# Side-chain swaps in a nanobody against a bacterial DUF4180 protein

The target was a DUF4180 domain-containing protein from bacteria.

Target sequence: MDRFDEIAGETVLFAAADGSPIAGPTDVADLIGEAFSREARTIVLPVARLDPRFLVLSSRIAGEVIQKFTNYGFRVVILGDVSTAAAGSEPLQAFIRESNRGEGLWFLDDEAGLRARLER

Starting nanobody, numbered sequentially along the chain: QVQLVETGGGLVQAGGSLRLSCVASGGTLSIVIMGWFRQAPGKERDFVAGIAANGVDPYYQDSVKGRFTISRDNAKNTVYLQMNSLKPEDTAVYYCKAIVLNPRVPLERNSVWGRGTLVTVSS

Predicted structure:
């Protein structure tokens, strides 16, 4: 289900696309434990794994979940197509753009893009 | 820097219990995760249990769920592993591990290991 891969000298945890939706910080405790167990530095959350309201910024779900990962020093990657959610939300567009400028949170379309970004 | 010291290992009969302690010292405010790994003879080091520095979000390997409990006493900078219903296959050296953030380089992190404590479970 969940998968580990070595990319650019670091271990990356890919959360399974199927499973209970991530709707709050308590839903990611097992991912944090797995990342700790294998020394992963980057945790990838496929869009299919996210609660439908995750990318609705007023729900605060994304903020709380990402803050938990960030407090533990993990990089988080939201992987997949977010274009529909972004098209309907200027705040989300701005959030994605600013996040992608940094090192702690990335929104990327696919695994090839992630590999390219980590190899930079 | 951060140092970890494990205590509580020993010889116990199958079905018995032990409580391991791991005391952290030095730069402990930089610790974000602590946990336990074990290494049985002839095997690689395996994850056992982990917990966030604030004492929440415990996570266990499946083989120990329901038998082992990890907890943290923040006042003492100590993490515990309560091991119940011990089996001979739990025999291993148990190592404490911490993940430490570098306050000067925000995304740099290091693993710190203790020296281990031996647990022997006899039949």
């Amino acid at each position: 289900m969940d998968r580990f891969d070595e990319i650019a000298g670091e271990t990356v945890l890919f959360a399974a696309a199927d499973g209970s939706p991530i709707a709050g910080p308590t839903d990611v405790a097992d991912l944090i434990g797995e990342a700790f167990s294998r020394e992963a530095r980057t945790i990838v959350l496929p869009v299919a794994r996210l609660d439908p309201r995750f990318l609705v910024l007023s729900s605060r779900i994304a903020g709380e979940v990402i803050q938990k990962f960030t407090n533990y020093g993990f990089r988080v990657v939201i992987l997949g197509d977010v274009s529909t959610a972004a098209a309907g939300s200027e705040p989300l567009q701005a959030f994605i753009r600013e996040s992608n400028r940094g090192e702690g949170l990335w929104f990327l379309d696919d695994e090839a893009g992630l590999r390219a970004r980590l190899e930079r | 820097q951060v140092q970890l010291v494990e205590t509580g290992g020993g010889l116990v009969q199958a079905g018995g219990s032990l409580r391991l302690s791991c005391v952290a010292s030095g730069g402990t405010l930089s610790i974000v995760i602590m946990g336990w790994f074990r290494q049985a003879p002839g095997k690689e080091r395996d994850f056992v249990a982990g917990i966030a520095a604030n004492g929440v979000d415990p996570y266990y390997q499946d083989s120990v769920k329901g038998r082992f409990t990890i907890s943290r006493d923040n006042a003492k900078n100590t993490v515990y592993l309560q091991m119940n219903s011990l089996k001979p296959e739990d025999t291993a050296v148990y190592y404490c591990k911490a993940i430490v953030l570098n306050p000067r380089v925000p995304l740099e992190r290091n693993s710190v290991w203790g020296r281990g404590t031996l647990v022997t479970v006899s039949s």

All structures and binding outcomes were computed, and none was measured.

## CDR contacts along the target's helices

The first step evaluated N54→D + L101→V + E108→N, and the result was a looser predicted binder than the baseline, which was then the starting design. In CDR3, L101 had packed against target G73, whereas the shorter valine only grazed G73 and Y72. CDR2 position 54 brushed target Y72 with either side chain, and N108 came marginally within reach of target R41. Weaker packing may have contributed, but the swaps were not separated, and the baseline stayed.

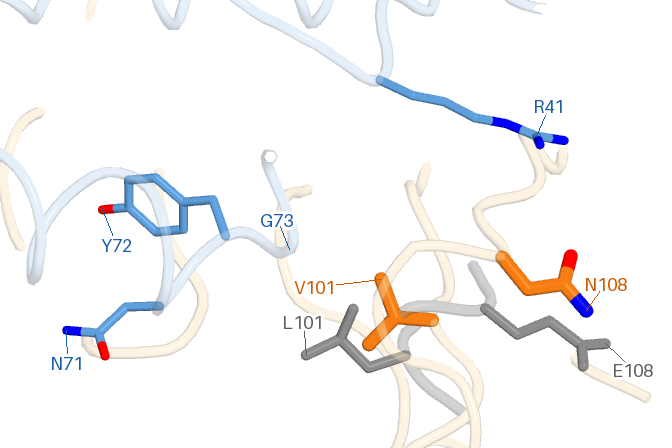
L101→V and E108→N near target R41, N71, Y72 and G73, with old side chains in gray, new ones in orange and target residues in blue. Dashes in these pictures mark polar contacts in a single prediction; the description keeps to bonds found in a majority of the models.

Given Y59→R, the variant was expected to fall far short of the baseline in binding. This CDR2 tyrosine had lain across target D30, G33 and E34. Arginine formed a salt bridge with D30 but gave up the other two residues, and binder I33 lost contact with target F74. An exposed ion pair was apparently poor compensation for a neutral side chain covering the helix surface.

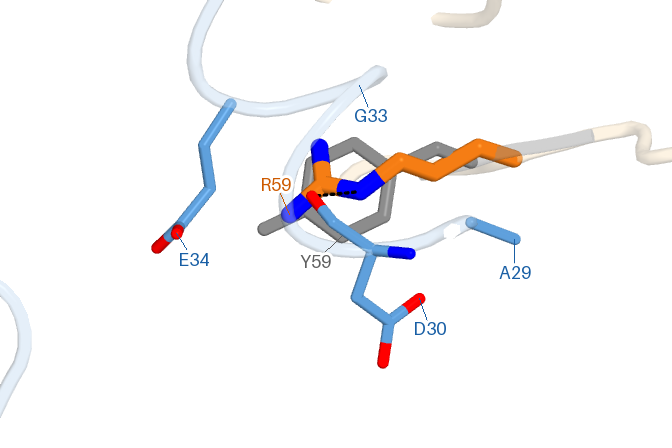
Y59→R beside target A29, D30, G33 and E34.

Predicted binding by the V32→T + E108→Y + S111→Y variant trailed that of the baseline. Threonine in CDR1 packed on target Y72 as valine had, and position 108 still had no stable partner. Y111 packed against target E39, which serine had only skimmed. These contacts did not explain the decline, and the swaps were dropped.

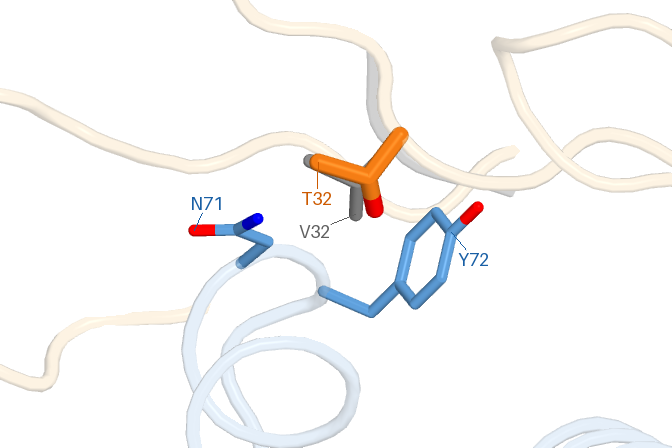
V32→T beside target N71 and Y72.

In terms of predicted binding, A52→L + N54→D + L101→V was an improvement, and it became the baseline. In CDR2, A52 had reached only target Y72, while leucine also packed on target I32, plausibly burying more nonpolar surface. D54 and V101 made only glancing contacts, as they had in the unfavorable first step. That comparison made the leucine a plausible contributor, although the two variants also differed at position 108 and no step isolated it.

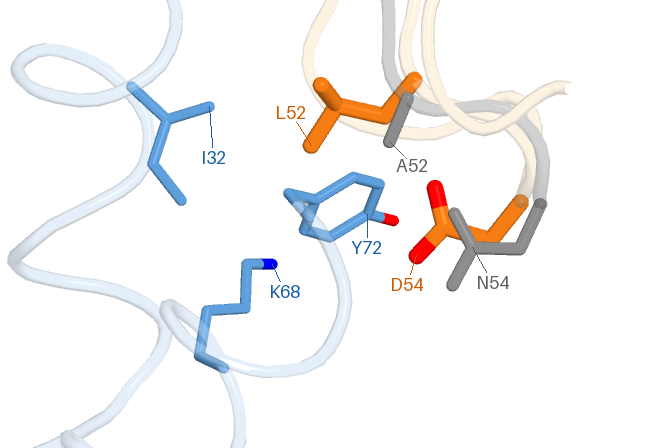
A52→L and N54→D near target I32, K68 and Y72.

## CDR3 and the loop around target E39 and R41

Set against the new baseline, K97→G was predicted to bind about equally well and was not kept. The CDR3 lysine had packed on target F36 and formed a salt bridge with E39. Glycine retained only a faint contact with F36, while binder P106 settled against target T70. Either the lysine contributed little on balance or the added packing offset its removal.

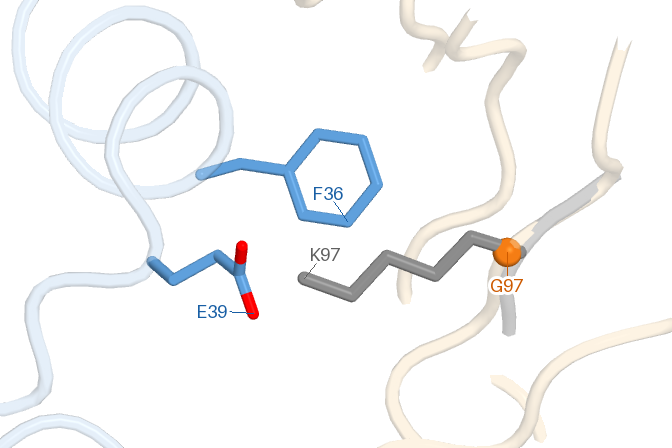
K97→G beside target F36 and E39.

The next swap evaluated was S111→D, which gave a tighter predicted binder and was carried forward. Serine had no persistent target contact in this baseline, whereas aspartate formed a salt bridge with target R41. Binder F37 also gained packing on target S37, binder P106 met target T70, and binder R109 hydrogen-bonded to the backbone of target G73. Because binder R109 lay close to the like-charged R41, an acid here may have eased repulsion as well as adding an ion pair.

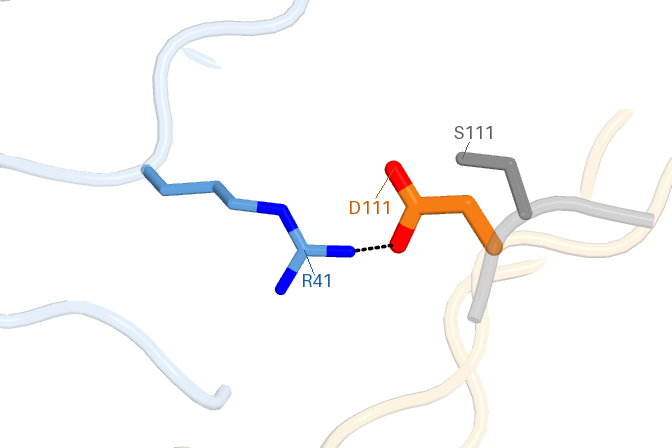
S111→D beside target R41.

Given E108→N alone, the variant was expected to bind about as well as the baseline. Neither side chain engaged the target consistently, so the charge at this CDR3 position appeared to matter little. E108 was retained.

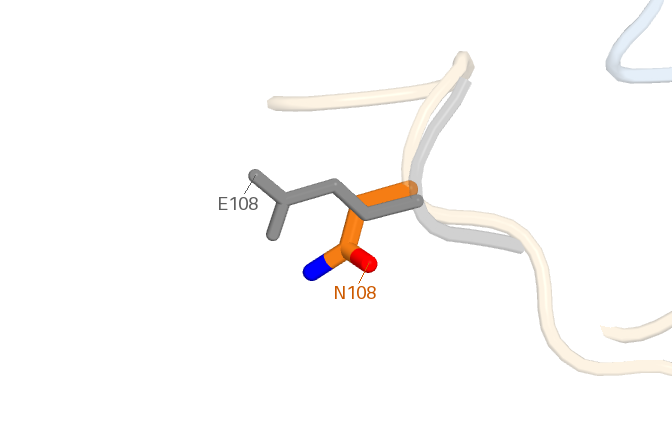
E108→N, with no target residue close enough to be drawn.

## CDR1, CDR2 and the face bearing target F36 and Y72

Modelled binding by the I31→P + P58→T + N102→D variant surpassed that of the baseline, and all three swaps were adopted. None of these positions, one in each CDR, held a lasting target contact before or after. Elsewhere, framework R45 gained a salt bridge with target E39. Binder Y59 shifted away from target E34 and S37 to pack on A29 and hydrogen-bond to its backbone, while binder D54 lost a salt bridge with target K68 that it had made in the baseline.

Proline restricts the backbone, so adding one and removing another may have changed how the loops sat on the target. The gain could not be assigned to any one swap.

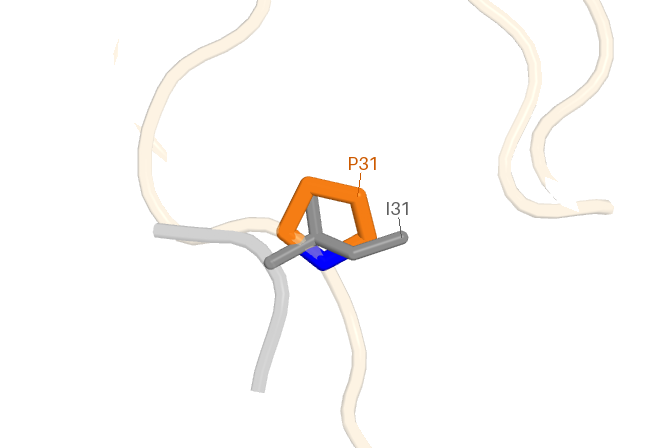
I31→P, with no target residue close enough to be drawn.

For predicted binding, V32→T by itself was neither a gain nor a loss, and valine stayed. Threonine, which has a similar branched shape, preserved the packing on target Y72. Binder A53 gained packing and a backbone hydrogen bond with Y72, and binder R109 bonded to the backbone of target A40, but binder L52 lost target I32. Position 32 thus seemed to tolerate a hydroxyl on a compact side chain.

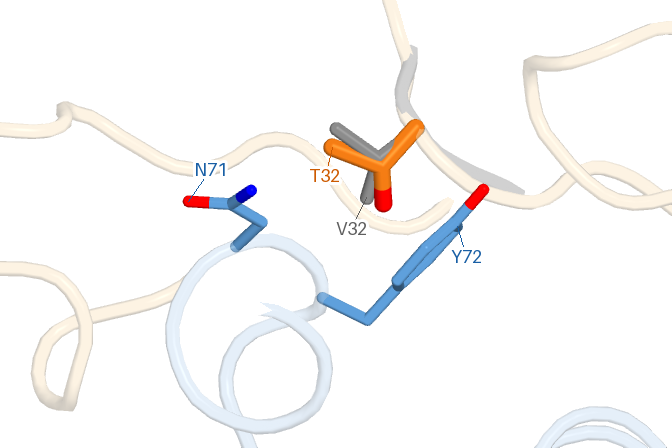
V32→T next to target N71 and Y72.

Compared with the baseline, A53→M + Y59→M + P106→S came out about level in predicted binding and was not adopted. M53 packed on target Y72, which alanine had only brushed. M59 kept target G33 but lost the tyrosine's packing on A29 and D30 and its backbone hydrogen bond. S106 left target T70, and binder L107 lost target F74.

The added packing may have balanced these losses. An aromatic ring at position 59 was evidently dispensable in this combination, where a neutral, nonpolar side chain replaced it.

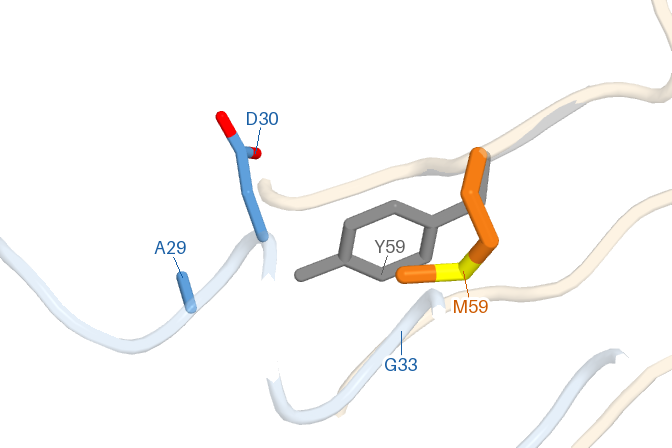
Y59→M beside target A29, D30 and G33.

Evaluation of G35→T yielded a far looser predicted binder than the baseline. The CDR1 glycine had lain at the edge of contact with target F36, and threonine made no stable target contact. Framework F37 lost its packing on F36, framework R45 its salt bridge with target E39, and binder Y59 its hydrogen bond to target A29.

New contacts from binder L52, D57 and Y59 to target F36, K68 and E34, respectively, did not compensate. The branched side chain probably crowded the space that accommodated F36 and displaced the surrounding interface.

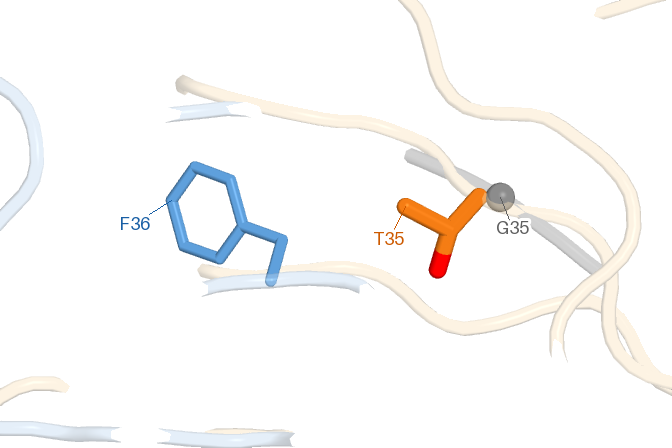
G35→T beside target F36.

Given V32→F + L52→P + L107→Y, binding was expected to fall well below that of the baseline. F32 lost valine's contact with target Y72, and P52 kept Y72 but no longer reached target I32. In CDR3, L107 had packed against target F74, R75, E103 and G104, of which tyrosine retained only E103. Binder I33 and P106 also came away from target F74 and T70. Packing deteriorated at every swapped position, so none could be singled out, and the variant was discarded.

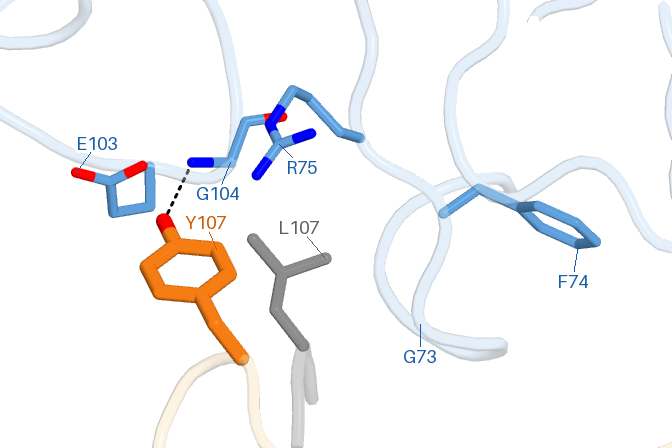
L107→Y near target G73, F74, R75, E103 and G104.

## The CDR2 edge near target A29 and K68

Predicted binding by the D54→Q variant resembled that of the baseline, which was kept. Both side chains made only slight contact with target Y72, although binder L52 lost its packing on target I32. A negative charge at position 54 therefore appeared unnecessary.

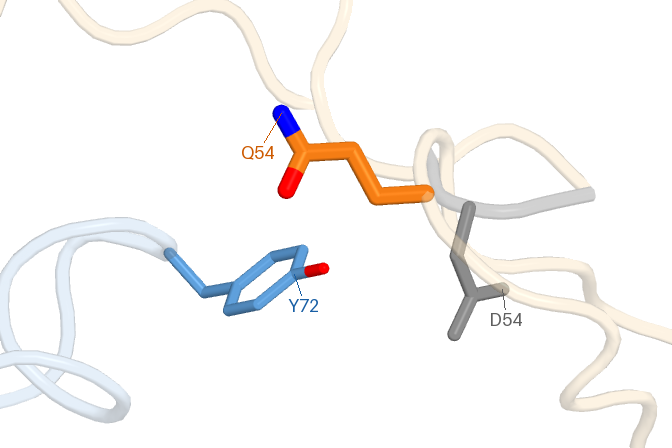
D54→Q beside target Y72.

In terms of computed binding, D57→S was neither an advance nor a setback, and aspartate remained. D57 had packed on target A29, which the smaller serine scarcely reached, and framework R45 lost its salt bridge with target E39. The level outcome suggested that neither contact was essential.

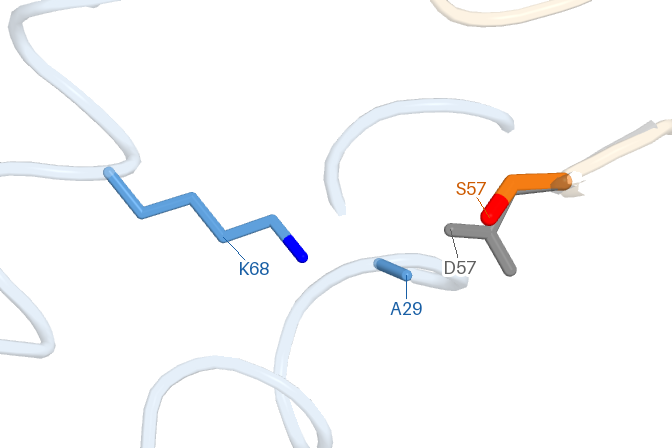
D57→S near target A29 and K68.

Measured against the baseline only in the model, L29→F + D57→N + V100→A was about equivalent in binding and was not carried forward. Binder positions 29 and 100 had no regular target partner with either side chain, and N57 only grazed target A29. Binder R109 gained a hydrogen bond to the backbone of target A40, while the R45 salt bridge to target E39 and the V101 contact with target Y72 disappeared. Position 57 again tolerated a neutral polar residue.

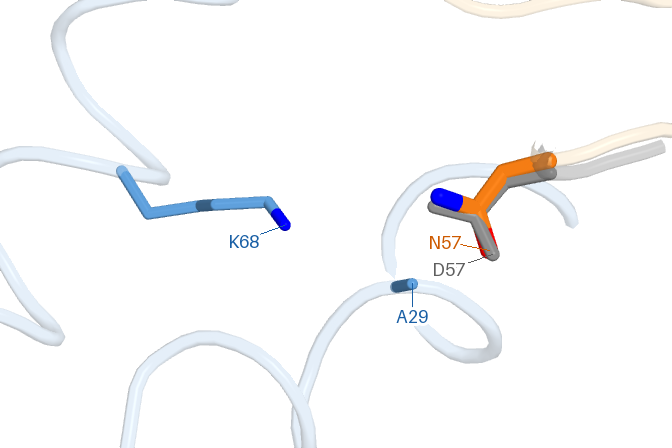
D57→N near target A29 and K68.

## Packing around target Y72, G73 and F74

When V32→Y + L52→W + R109→Y was evaluated, the result was a much looser predicted binder, and the baseline stood. Y32 lost target Y72, as phenylalanine had. W52 kept target I32 and Y72 and added G33, but binder Y59 lost its hold on target A29 and binder I33 left target F74. Y109 removed the like-charge pairing with target R41 and still packed on it, but lost G73. The larger rings may have pushed neighboring residues out of place, although their effects were not separated.

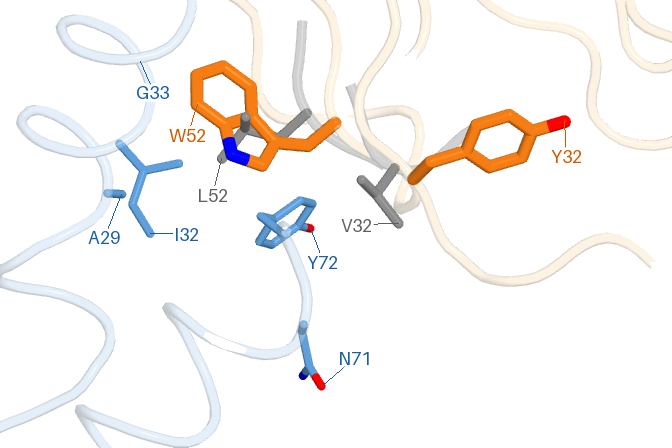
L52→W and V32→Y near target A29, I32, G33, N71 and Y72.

Given V101→F + P106→G + R109→Y, the variant was expected to bind less well than the baseline. F101 lost valine's packing on target Y72, and G106 lost proline's on target T70. Y109 moved off target R41, packed on N71 and G73, and hydrogen-bonded to the backbones of T70 and N71. Binder D57 gained a salt bridge with target K68, but binder L107 lost target F74, E103 and G104. CDR3 appeared to have rearranged at a net cost in packing, and the swaps were not kept.

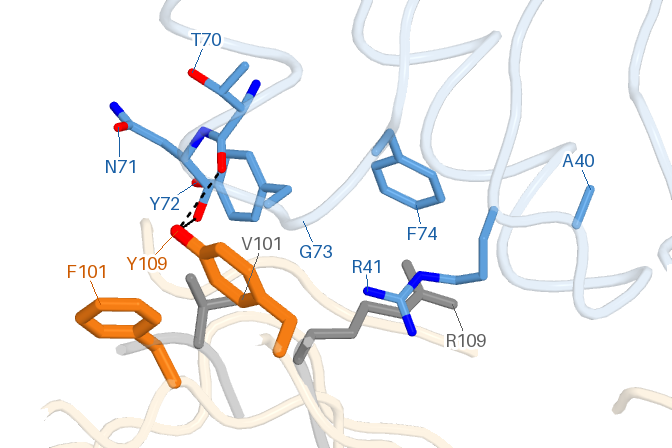
R109→Y and V101→F near target A40, R41, T70, N71, Y72, G73 and F74.

Predicted binding by the I33→V + L52→Y + L107→I variant trailed that of the baseline by a wide margin. The shorter V33 kept target F36 and Y72 but no longer reached F74. I107 kept target R75 and E103 and gained a backbone hydrogen bond with R41, but lost F74 and G104.

Y52 retained target I32 and Y72 and hydrogen-bonded to the backbones of A29 and G33. Binder Y59 meanwhile moved from target A29 to E34 and S37, and binder R109 bonded to the backbone of target Y72. The new hydrogen bonds apparently did not make up for the lost packing, including that on F74, and the baseline was retained.

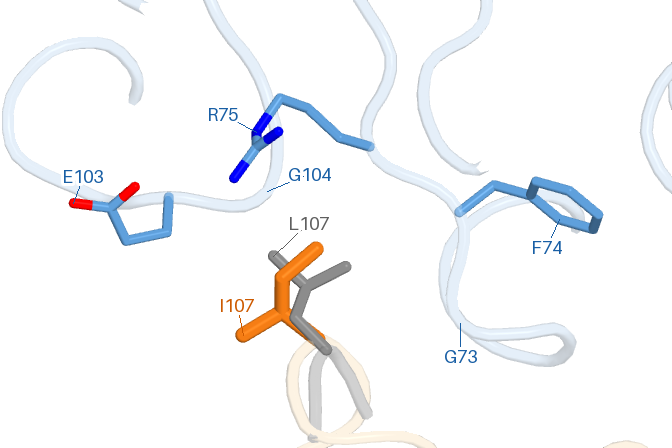
L107→I near target G73, F74, R75, E103 and G104.

## The resulting interface

The best design carried I31→P + A52→L + N54→D + P58→T + L101→V + N102→D + S111→D. It was predicted to bind far better than the starting nanobody, with a confidently modelled interface.

Final sequence: QVQLVETGGGLVQAGGSLRLSCVASGGTLSPVIMGWFRQAPGKERDFVAGILADGVDTYYQDSVKGRFTISRDNAKNTVYLQMNSLKPEDTAVYYCKAIVVDPRVPLERNDVWGRGTLVTVSS

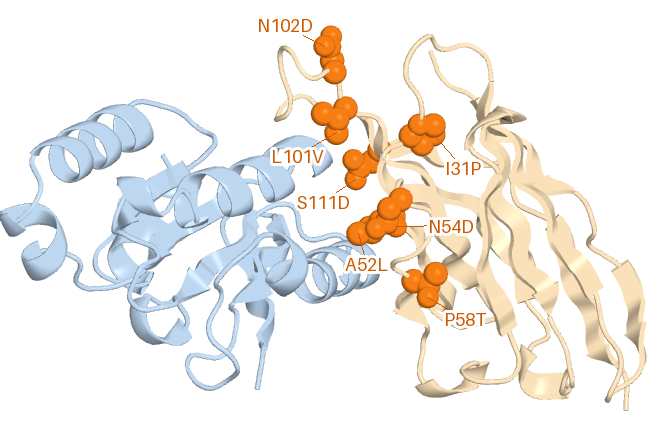
The whole final complex, with the target in pale blue, the binder in pale orange and side chains that differ from the start as orange spheres.

The predictions favored close nonpolar packing around target F36, Y72 and F74. Binder I33 touched this whole group, with F37, F47 and I99 around F36, and V32, L52 and V101 around Y72. Binder L107 covered F74 and its neighbors. The preferred side chains were glycine at binder position 35, compact valine or threonine at 32, isoleucine at 33, and leucine at 52 and 107, although the evidence for 33, 52 and 107 came only from combined swaps.

Outside this core, the models favored aspartate at binder position 111 opposite target R41, and a neutral side chain such as tyrosine at 59 along the helix bearing target A29 and G33. Binder positions 54, 57, 97 and 108 each tolerated the loss of their charge.

The clearest predicted liabilities were threonine at binder position 35 and arginine at 59. Combinations that placed aromatic rings at 32, 52, 101, 107 or 109 also fared poorly. Across these steps, an added hydrogen bond or salt bridge was generally not predicted to pay for disrupted packing.